Designing an antibody Fv against a DUF2283 domain-containing protein

The target, a DUF2283 domain-containing protein from a Dehalococcoidia bacterium: MKLEYDRKADAIYIYLSDAPYSYGRDLDKERRIDYAEDDTPIGVELLCVSEGLITDGLPNRAEIEQALSDRGIKIFA

The starting Fv, numbered sequentially along each chain (H: marks heavy-chain residues, L: light-chain residues, and target residues have no prefix): VH: EVQLQQSGGELAKPGASVKMSCKSSGYEFRSWHAHWAKQAAGAGLEWIGYIIFYYGKKAYNAAFKGKATLAADKSSSTAYMAAAALTSEDSAVYYCARQHLNRIEYWGQGTTLTVSS VL: DVLMTQAPLTLPVSLGDQASISCRSSQALQDEDGNELLEWYLQKPGQSPALLIYKASNRDSGVPDRFSGSGSGTDFTLKISRVEAEDLGVYYCFQSLGDPETFGGGTKLEIK

Here is the predicted structure of the unmutated complex.
């Protein structure tokens, strides 16, 4: 799972699919899911990373949590 | 697809101010940076600064502090650069560019500023 | 400031030649994640800059595989295995680790 961390923006982007972007949907102020035209999740944008992340409602949640944990990124229970 | 449209070219007199715009179209990443760069005729690229839309955080090249002011309007996905106390040395093409993560992938077409002598 | 020094300033080539452009930084460009925050841009005559390489060695989407980036720390290289007419222009390296962020002075790739 490809993950990019922009430390200056305190933001993470997680790539789920190579499909072309069609639209995005905000779960809240800090979490956005991007979708292809067929509603396949293609990416996740996570903000305020240094304050800790909430993974509830994210696609591929278990894999995302593993990738974040492998990098020592704080996740709330 | 992300596209950047910059405002039209400017002709200004010495001592005036100018405000340029850079509108991003496509979907909104809230963590992106709007960068600005200057290129005088026959010269290389010179980084002016950036603004991060979500946080409002700015960074400037020291050479442009007091000359350039960066701003962003989140509701219109538009970045602005204002330049004050213009001289002929400010004549250049000014580019905006959009960074997501660790790459500046999208560049505007440039805005030509000509300061008369 | 992080000083970015490119060499050569002008690189005359024949079409089909290999070209090699050097970029040297005054400080290491590696971030906390081990990424080299070094980018390469091409500005073709009359055009805006376009991204070629990010993180020192990753080609941007649509960039031909004749372009390759390498290097780490303070020494970076862009190679073009077979120069084509569409490759002519000015190449810039750029670092985004430091504050301010800085461009190299440019290398003009031109026909002999």
């Amino acid at each position: 799972m490809k993950l990019e961390y922009d430390r200056k923006a305190d933001a993470i982007y997680i790539y789920l699919s190579d499909a072309p972007y069609s639209y995005g949907r905000d779960l809240d102020k800090e979490r956005r899911i991007d979708y292809a035209e067929d509603d396949t999740p293609i990416g996740v944008e996570l903000l305020c990373v240094s304050e800790g992340l909430i993974t509830d409602g994210l696609p591929n949640r278990a894999e995302i949590e593993q990738a974040l944990s492998d990098r020592g990124i704080k996740i709330f229970a | 697809e992300v596209q950047l449209q910059q405002s039209g070219g400017e002709l200004a007199k010495p001592g005036a101010s100018v405000k340029m715009s850079c509108k991003s179209s496509g979907y909104e990443f809230r963590s992106w940076h709007a960068h600005w760069a200057k290129q005088a005729a026959g010269a290389g690229l010179e980084w002016i600064g950036y603004i991060i839309f979500y946080y409002g955080k700015k960074a400037y090249n020291a050479a442009f502090k007091g000359k350039a002011t960066l701003a962003a309007d989140k509701s219109s996905s538009t970045a602005y650069m204002a330049a004050a106390a213009l001289t002929s040395e400010d004549s250049a093409v000014y580019y905006c560019a959009r960074q997501h993560l660790n790459r500046i992938e999208y560049w505007g077409q440039g805005t030509t500023l000509t300061v008369s002598s | 400031d992080v000083l970015m020094t490119q060499a050569p300033l002008t690189l005359p080539v024949s079409l089909g030649d290999q070209a090699s452009i050097s970029c040297r930084s005054s400080q290491a460009l590696q971030d906390e994640d081990g990424n080299e925050l070094l980018e390469w841009y091409l500005q073709k005559p009359g055009q805006s800059p376009a991204l070629l390489i990010y993180k020192a060695s990753n080609r941007d989407s649509g960039v031909p595989d004749r372009f390759s980036g390498s290097g780490s720390g303070t020494d970076f290289t862009l190679k073009i295995s077979r120069v084509e007419a569409e490759d002519l222009g000015v190449y810039y390296c750029f670092q985004s680790l430091g504050d301010p962020e800085t461009f190299g002075g440019g290398t003009k790739l031109e026909i002999k």

All structures and substitution effects here are inferred from computed predictions, not measured.

H:Phe29, in CDR-H1, rests against the target's Tyr13, so what happens with H:p.Phe29Thr? Predicted affinity is essentially unchanged. The threonine only grazes Glu45, while neighbouring residues gain hydrogen bonds to Arg31, Arg32 and Glu45, which may offset the lost ring contact. The starting design is kept.

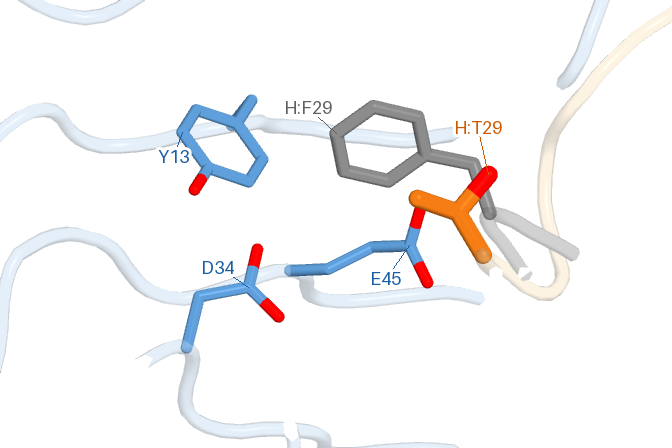
H:p.Phe29Thr near Tyr13 and Glu45, with the old side chain gray, the new one orange and target residues blue. Only one of the repeated predictions is pictured each time, with dashes for its possible hydrogen bonds; only those that persist from model to model count as bonds in the text.

H:Arg30 forms a salt bridge with Asp26, hydrogen-bonds to the Lys29 backbone and lies against Leu47. What does H:p.Arg30Lys do? The predicted effect is positive, making this the best design so far. Lysine keeps the salt bridge, nestles among Arg32, Glu45 and Leu47, and bonds to Glu45 through its backbone. A slimmer positive side chain probably fits this spot better.

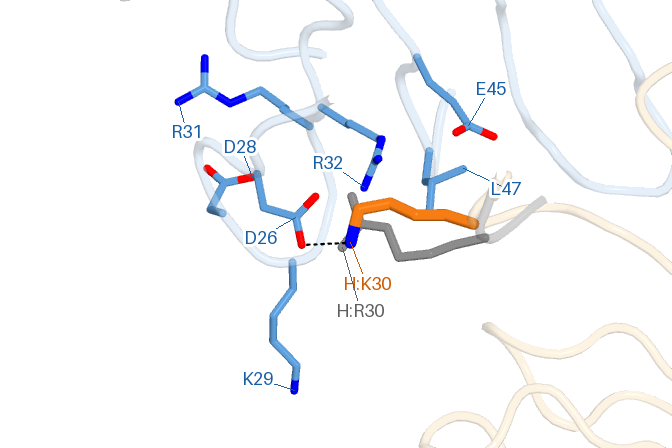
H:p.Arg30Lys with Asp26, Arg32, Glu45 and Leu47.

In CDR-L1, L:Glu32 lies along Arg7 and pairs with its charge. How does L:p.Glu32Pro fare? It scores level with the best design so far and is not adopted. Proline still touches Arg7, and H:Asn102 comes against Asp6. This salt bridge seems dispensable, perhaps because L:Asp33 also offers Arg7 a negative charge.

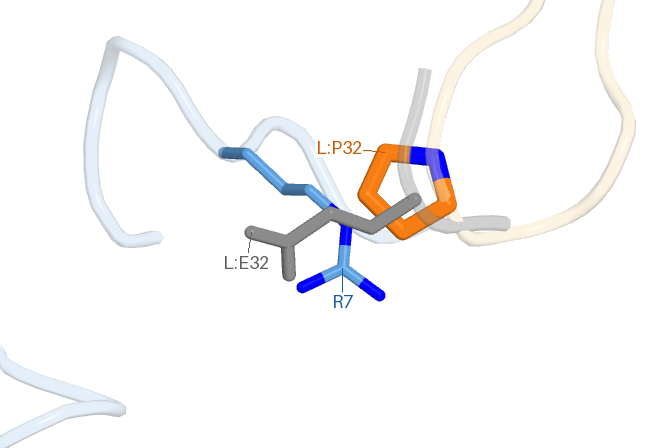
L:p.Glu32Pro beside Arg7.

H:Glu28 brushes Arg32, and H:Ser31 hydrogen-bonds to Glu45 through both backbone and side chain. What comes of H:p.Glu28Thr/H:p.Ser31Lys? Predicted affinity falls sharply, and the pair is discarded. The complex cannot be modelled reliably, so there are no new contacts to read. A long lysine may not fit where serine sat, despite the acidic partner, but the two substitutions cannot be judged separately.

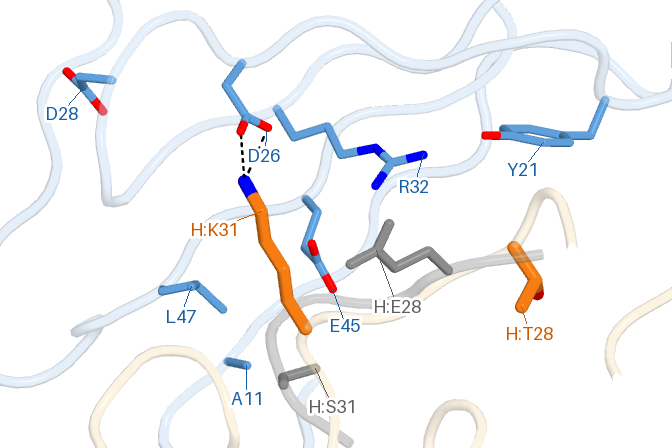
H:p.Glu28Thr/H:p.Ser31Lys with Arg32, Glu45 and Leu47.

H:His33 sits against Ala9, while H:His100, in CDR-H3, only skims Tyr13 and Glu45. What is the effect of H:p.His33Tyr/H:p.His100Trp? Predicted affinity rises greatly, and this becomes the best design so far. H:Tyr33 keeps the Ala9 contact and hydrogen-bonds to Asp6, while H:Trp100 leans on Tyr13 and hydrogen-bonds to Glu45. Elsewhere, H:Tyr54 bonds to the Lys29 backbone, H:Tyr55 meets Leu47, and H:Arg103 bonds to Tyr15. Larger rings carrying hydrogen-bond donors plausibly suit a surface that mixes acidic and nonpolar groups, though the credit belongs to the pair.

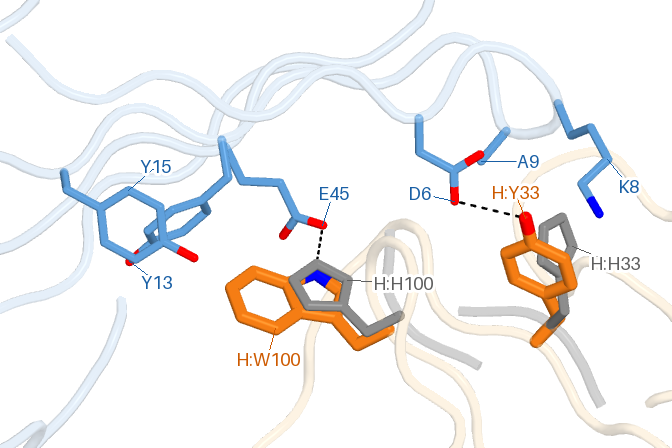
H:p.His33Tyr/H:p.His100Trp with Asp6, Ala9, Tyr13 and Glu45.

The backbone of H:Glu28 now bonds to Arg32, and H:Lys30 engages Asp26, Lys29, Arg32, Glu45 and Leu47. Where does H:p.Glu28Trp/H:p.Lys30Trp lead? It scores below the best design so far and is dropped. H:Trp28 hardly reaches Arg32, and H:Trp30 lies against Arg32 and Leu47 without lysine's salt bridge or hydrogen bonds. The H:Tyr55 contact with Leu47 and the H:Trp100 bond to Glu45 also disappear. Bulk seems a poor replacement for these polar interactions, although neither substitution is tested alone.

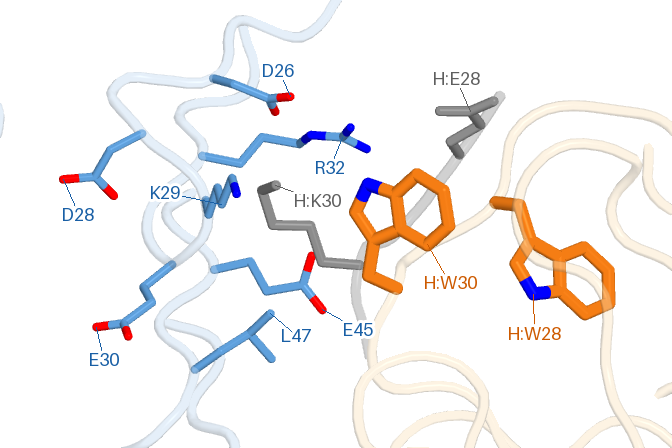
H:p.Glu28Trp/H:p.Lys30Trp with Asp26, Lys29, Arg32 and Leu47.

In CDR-H2, H:Tyr54 covers Lys29 and Leu47 and hydrogen-bonds to the Lys29 backbone. What does H:p.Tyr54Asn bring? The predicted effect is negative, so tyrosine stays. Asparagine retains only the Leu47 contact, and probably lacks the shape and reach to engage the Lys29 loop as well.

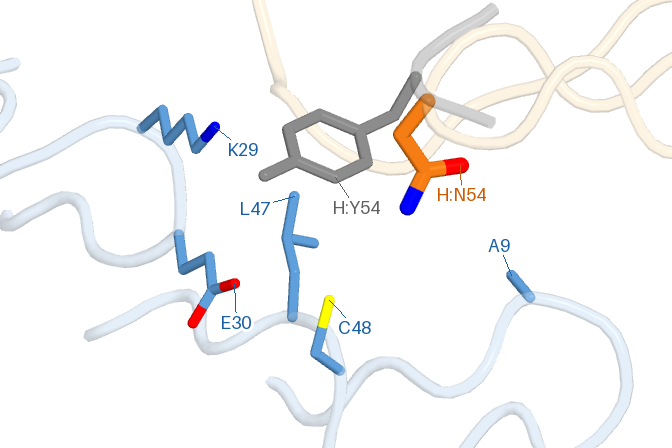
H:p.Tyr54Asn with Lys29 and Leu47.

L:Leu97, in CDR-L3, has no consistent contact with the target. Does L:p.Leu97Tyr alter anything? Predicted affinity holds steady, and leucine is kept. Tyrosine finds no lasting partner either, so the position appears to lie outside the interface.

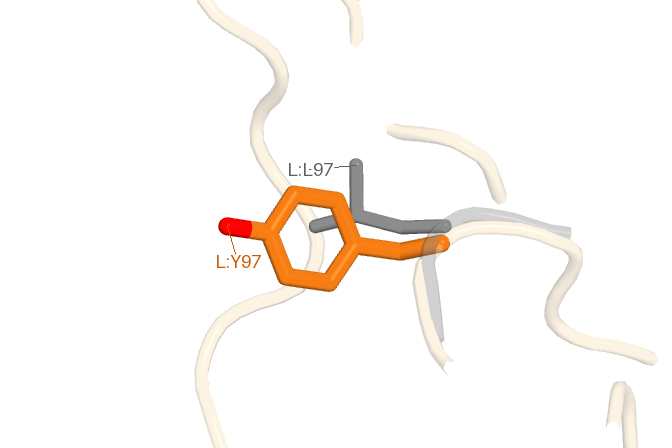
L:p.Leu97Tyr, with no target residue close enough to be drawn.

L:Asp33 makes a salt bridge with Arg7. How does L:p.Asp33Tyr compare? Predicted affinity falls, and the substitution is left behind. Tyrosine lies against Arg7 and hydrogen-bonds to it, but a neutral ring apparently cannot replace the charge pairing. Charge seems to matter more here than at L:Glu32.

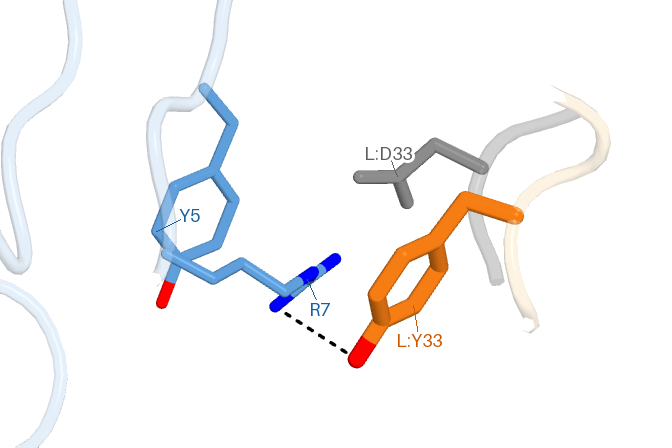
L:p.Asp33Tyr with Tyr5 and Arg7.

H:Phe29 now just brushes Asp34 and Glu45, while H:Tyr54 spans Lys29 and Leu47. What about H:p.Phe29Gln/H:p.Tyr54Arg? The design scores below the best design so far and is set aside. Glutamine grazes Glu45, and arginine keeps Leu47 but loses Lys29. H:Tyr55 trades Leu47 for Asp10, and H:Tyr33 picks up Lys8. Since threonine was tolerated at H:29 and asparagine at H:54 also lost Lys29, removing the tyrosine is the likelier cause.

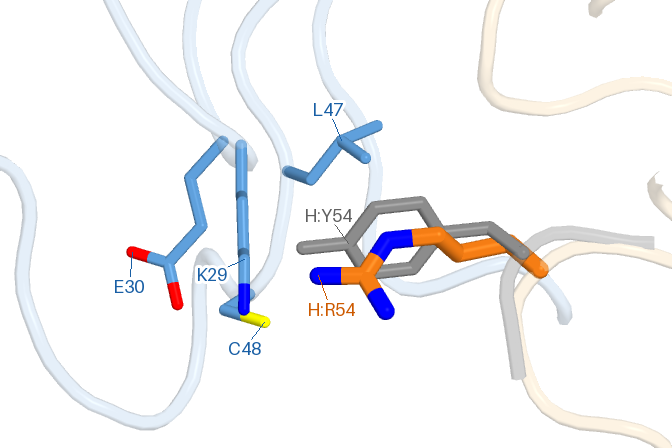
H:p.Tyr54Arg with Lys29, Glu30 and Leu47.

H:Trp100 rests on Tyr13 and hydrogen-bonds to Glu45. What follows from H:p.Trp100Gln? The predicted effect is neutral, and tryptophan is retained. Glutamine makes no stable contact and H:Arg103 loses Tyr15, but H:Phe29 settles against Tyr13 and H:Tyr33 bonds to the Ala9 backbone, perhaps compensating. Tryptophan thus looks nonessential, hinting that H:Tyr33 supplies much of the earlier gain.

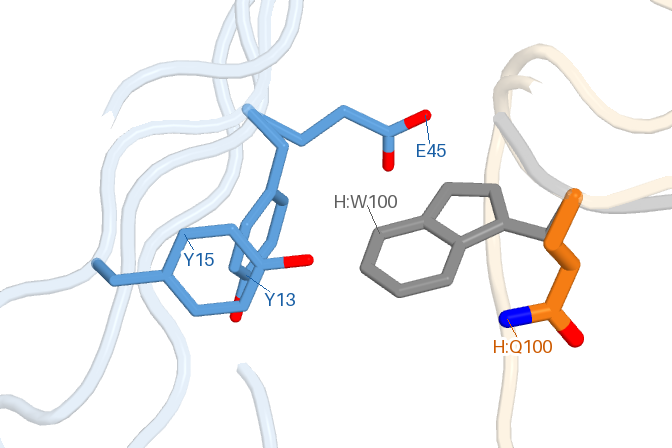
H:p.Trp100Gln with Tyr13, Tyr15 and Glu45.

L:Ser96 hydrogen-bonds to Lys8 through its backbone. How does L:p.Ser96Tyr turn out? It scores about the same as the best design so far, which stands. The bond survives, as one would expect of a main-chain interaction. In the heavy chain, H:Arg103 lets go of Glu4 and Tyr15, while H:Asn102 gains a hydrogen bond to Glu4.

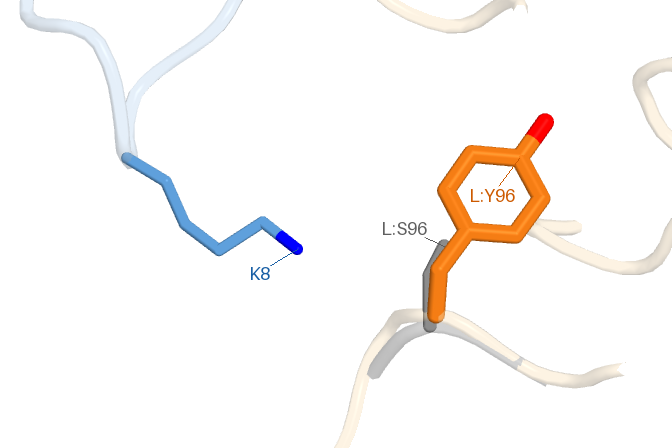
L:p.Ser96Tyr beside Lys8.

Returning to H:Trp100 and its contacts with Tyr13 and Glu45, what does H:p.Trp100Tyr do? Predicted affinity falls, so tryptophan remains. Tyrosine touches both residues but makes no hydrogen bond to Glu45, while H:Phe29 gains Tyr13 and H:Arg103 loses Tyr15. Glutamine gave up that same Glu45 bond without a penalty, so the contacts do not explain this result.

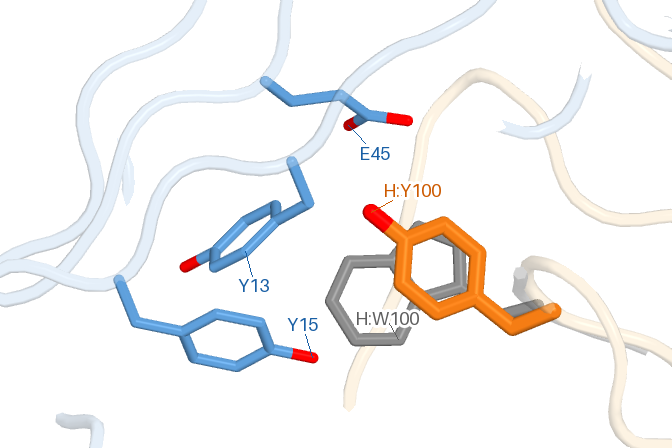
H:p.Trp100Tyr with Tyr13, Tyr15 and Glu45.

H:Tyr33 bonds to Asp6 and sits against Ala9, and L:Glu32 pairs with Arg7. What is the result of H:p.Tyr33Asp/L:p.Glu32Pro? The predicted effect is negative, and neither substitution is carried forward. The new aspartate puts a negative charge close to Asp6, while proline still touches Arg7. Among other shifts, H:Ile52 loses Ala9 and H:Tyr55 loses Leu47. Because the proline alone was neutral in an earlier design, the likely cause is exchanging tyrosine's contacts for repulsion from Asp6.

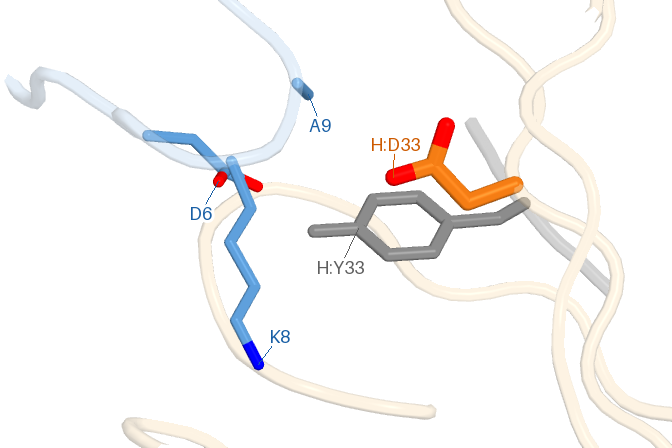
H:p.Tyr33Asp with Asp6, Lys8 and Ala9.

H:Leu101 lies against Glu4 and Tyr13. How does its isomer do, in H:p.Leu101Ile? The design scores below the best design so far, and leucine stays. Isoleucine keeps both contacts and adds Asp6, so lost contacts cannot account for the drop. Branching closer to the backbone may suit this loop less well.

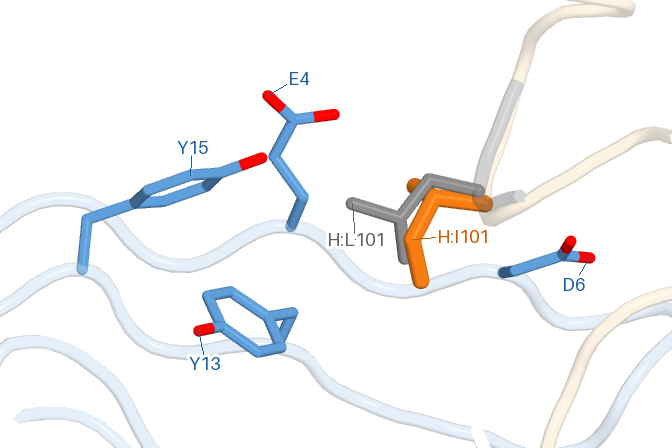
H:p.Leu101Ile with Glu4, Asp6 and Tyr13.

H:Asn102 lightly touches Tyr5 and Asp6, and L:Lys55, in CDR-L2, forms a salt bridge with Glu4. What does H:p.Asn102Lys/L:p.Lys55Arg change? Predicted affinity stays about where it was, and the pair is not taken up. The new lysine bonds to the Tyr5 backbone and lies against Asp6, while arginine preserves the Glu4 bridge. Either positive residue seems able to serve Glu4, and the added contacts bring no evident net benefit.

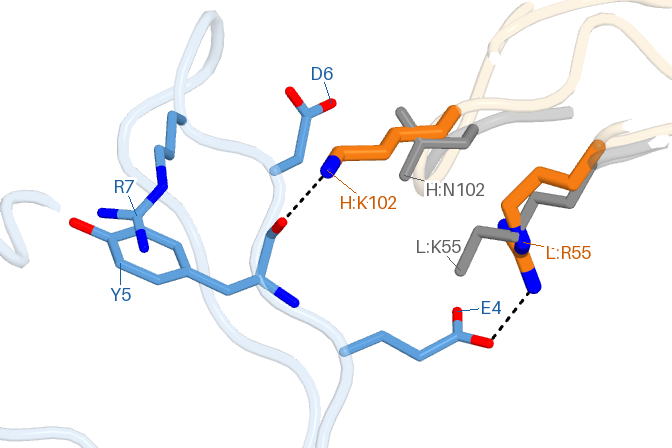
H:p.Asn102Lys/L:p.Lys55Arg with Glu4, Tyr5 and Asp6.

The best design overall carries H:p.Arg30Lys/H:p.His33Tyr/H:p.His100Trp. It scores far above the starting design, and its interface is predicted with confidence.

Its sequence: VH: EVQLQQSGGELAKPGASVKMSCKSSGYEFKSWYAHWAKQAAGAGLEWIGYIIFYYGKKAYNAAFKGKATLAADKSSSTAYMAAAALTSEDSAVYYCARQWLNRIEYWGQGTTLTVSS VL: DVLMTQAPLTLPVSLGDQASISCRSSQALQDEDGNELLEWYLQKPGQSPALLIYKASNRDSGVPDRFSGSGSGTDFTLKISRVEAEDLGVYYCFQSLGDPETFGGGTKLEIK

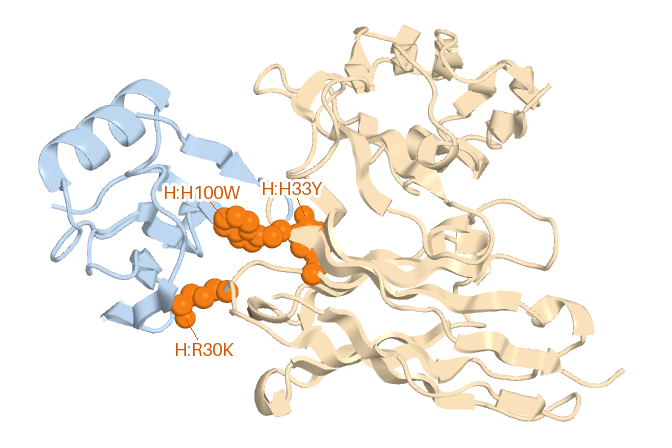
The whole final complex, with the target pale blue, the binder pale orange and side chains that differ from the start as orange spheres.

What does this target want from a binder? The predictions favor heavy-chain loops that combine packing with hydrogen bonds. Lysine suits H:30, pairing with Asp26 and lying along Leu47, and a small serine at H:31 bonds to Glu45. Tyrosine suits H:33, facing Asp6 and Ala9, and H:54, spanning Lys29 and Leu47. H:Tyr55, never varied, bonds to the backbone at Ala9, Asp10 and Cys48. Around Tyr13, the predictions favor leucine at H:101 and either tryptophan or glutamine at H:100.

The light chain mainly supplies complementary charges: aspartate at L:33 for Arg7, a positive residue at L:55 for Glu4, and the untested L:Glu101 for Lys8. H:29, L:32, L:96 and L:97 tolerate the substitutions tried alone there.

The predictions argue against tyrosine at H:100 or L:33, isoleucine at H:101, and giving up the tyrosine at H:54. On the less certain evidence of paired substitutions, they also disfavor an acid at H:33, tryptophans at H:28 and H:30, and especially threonine at H:28 combined with lysine at H:31.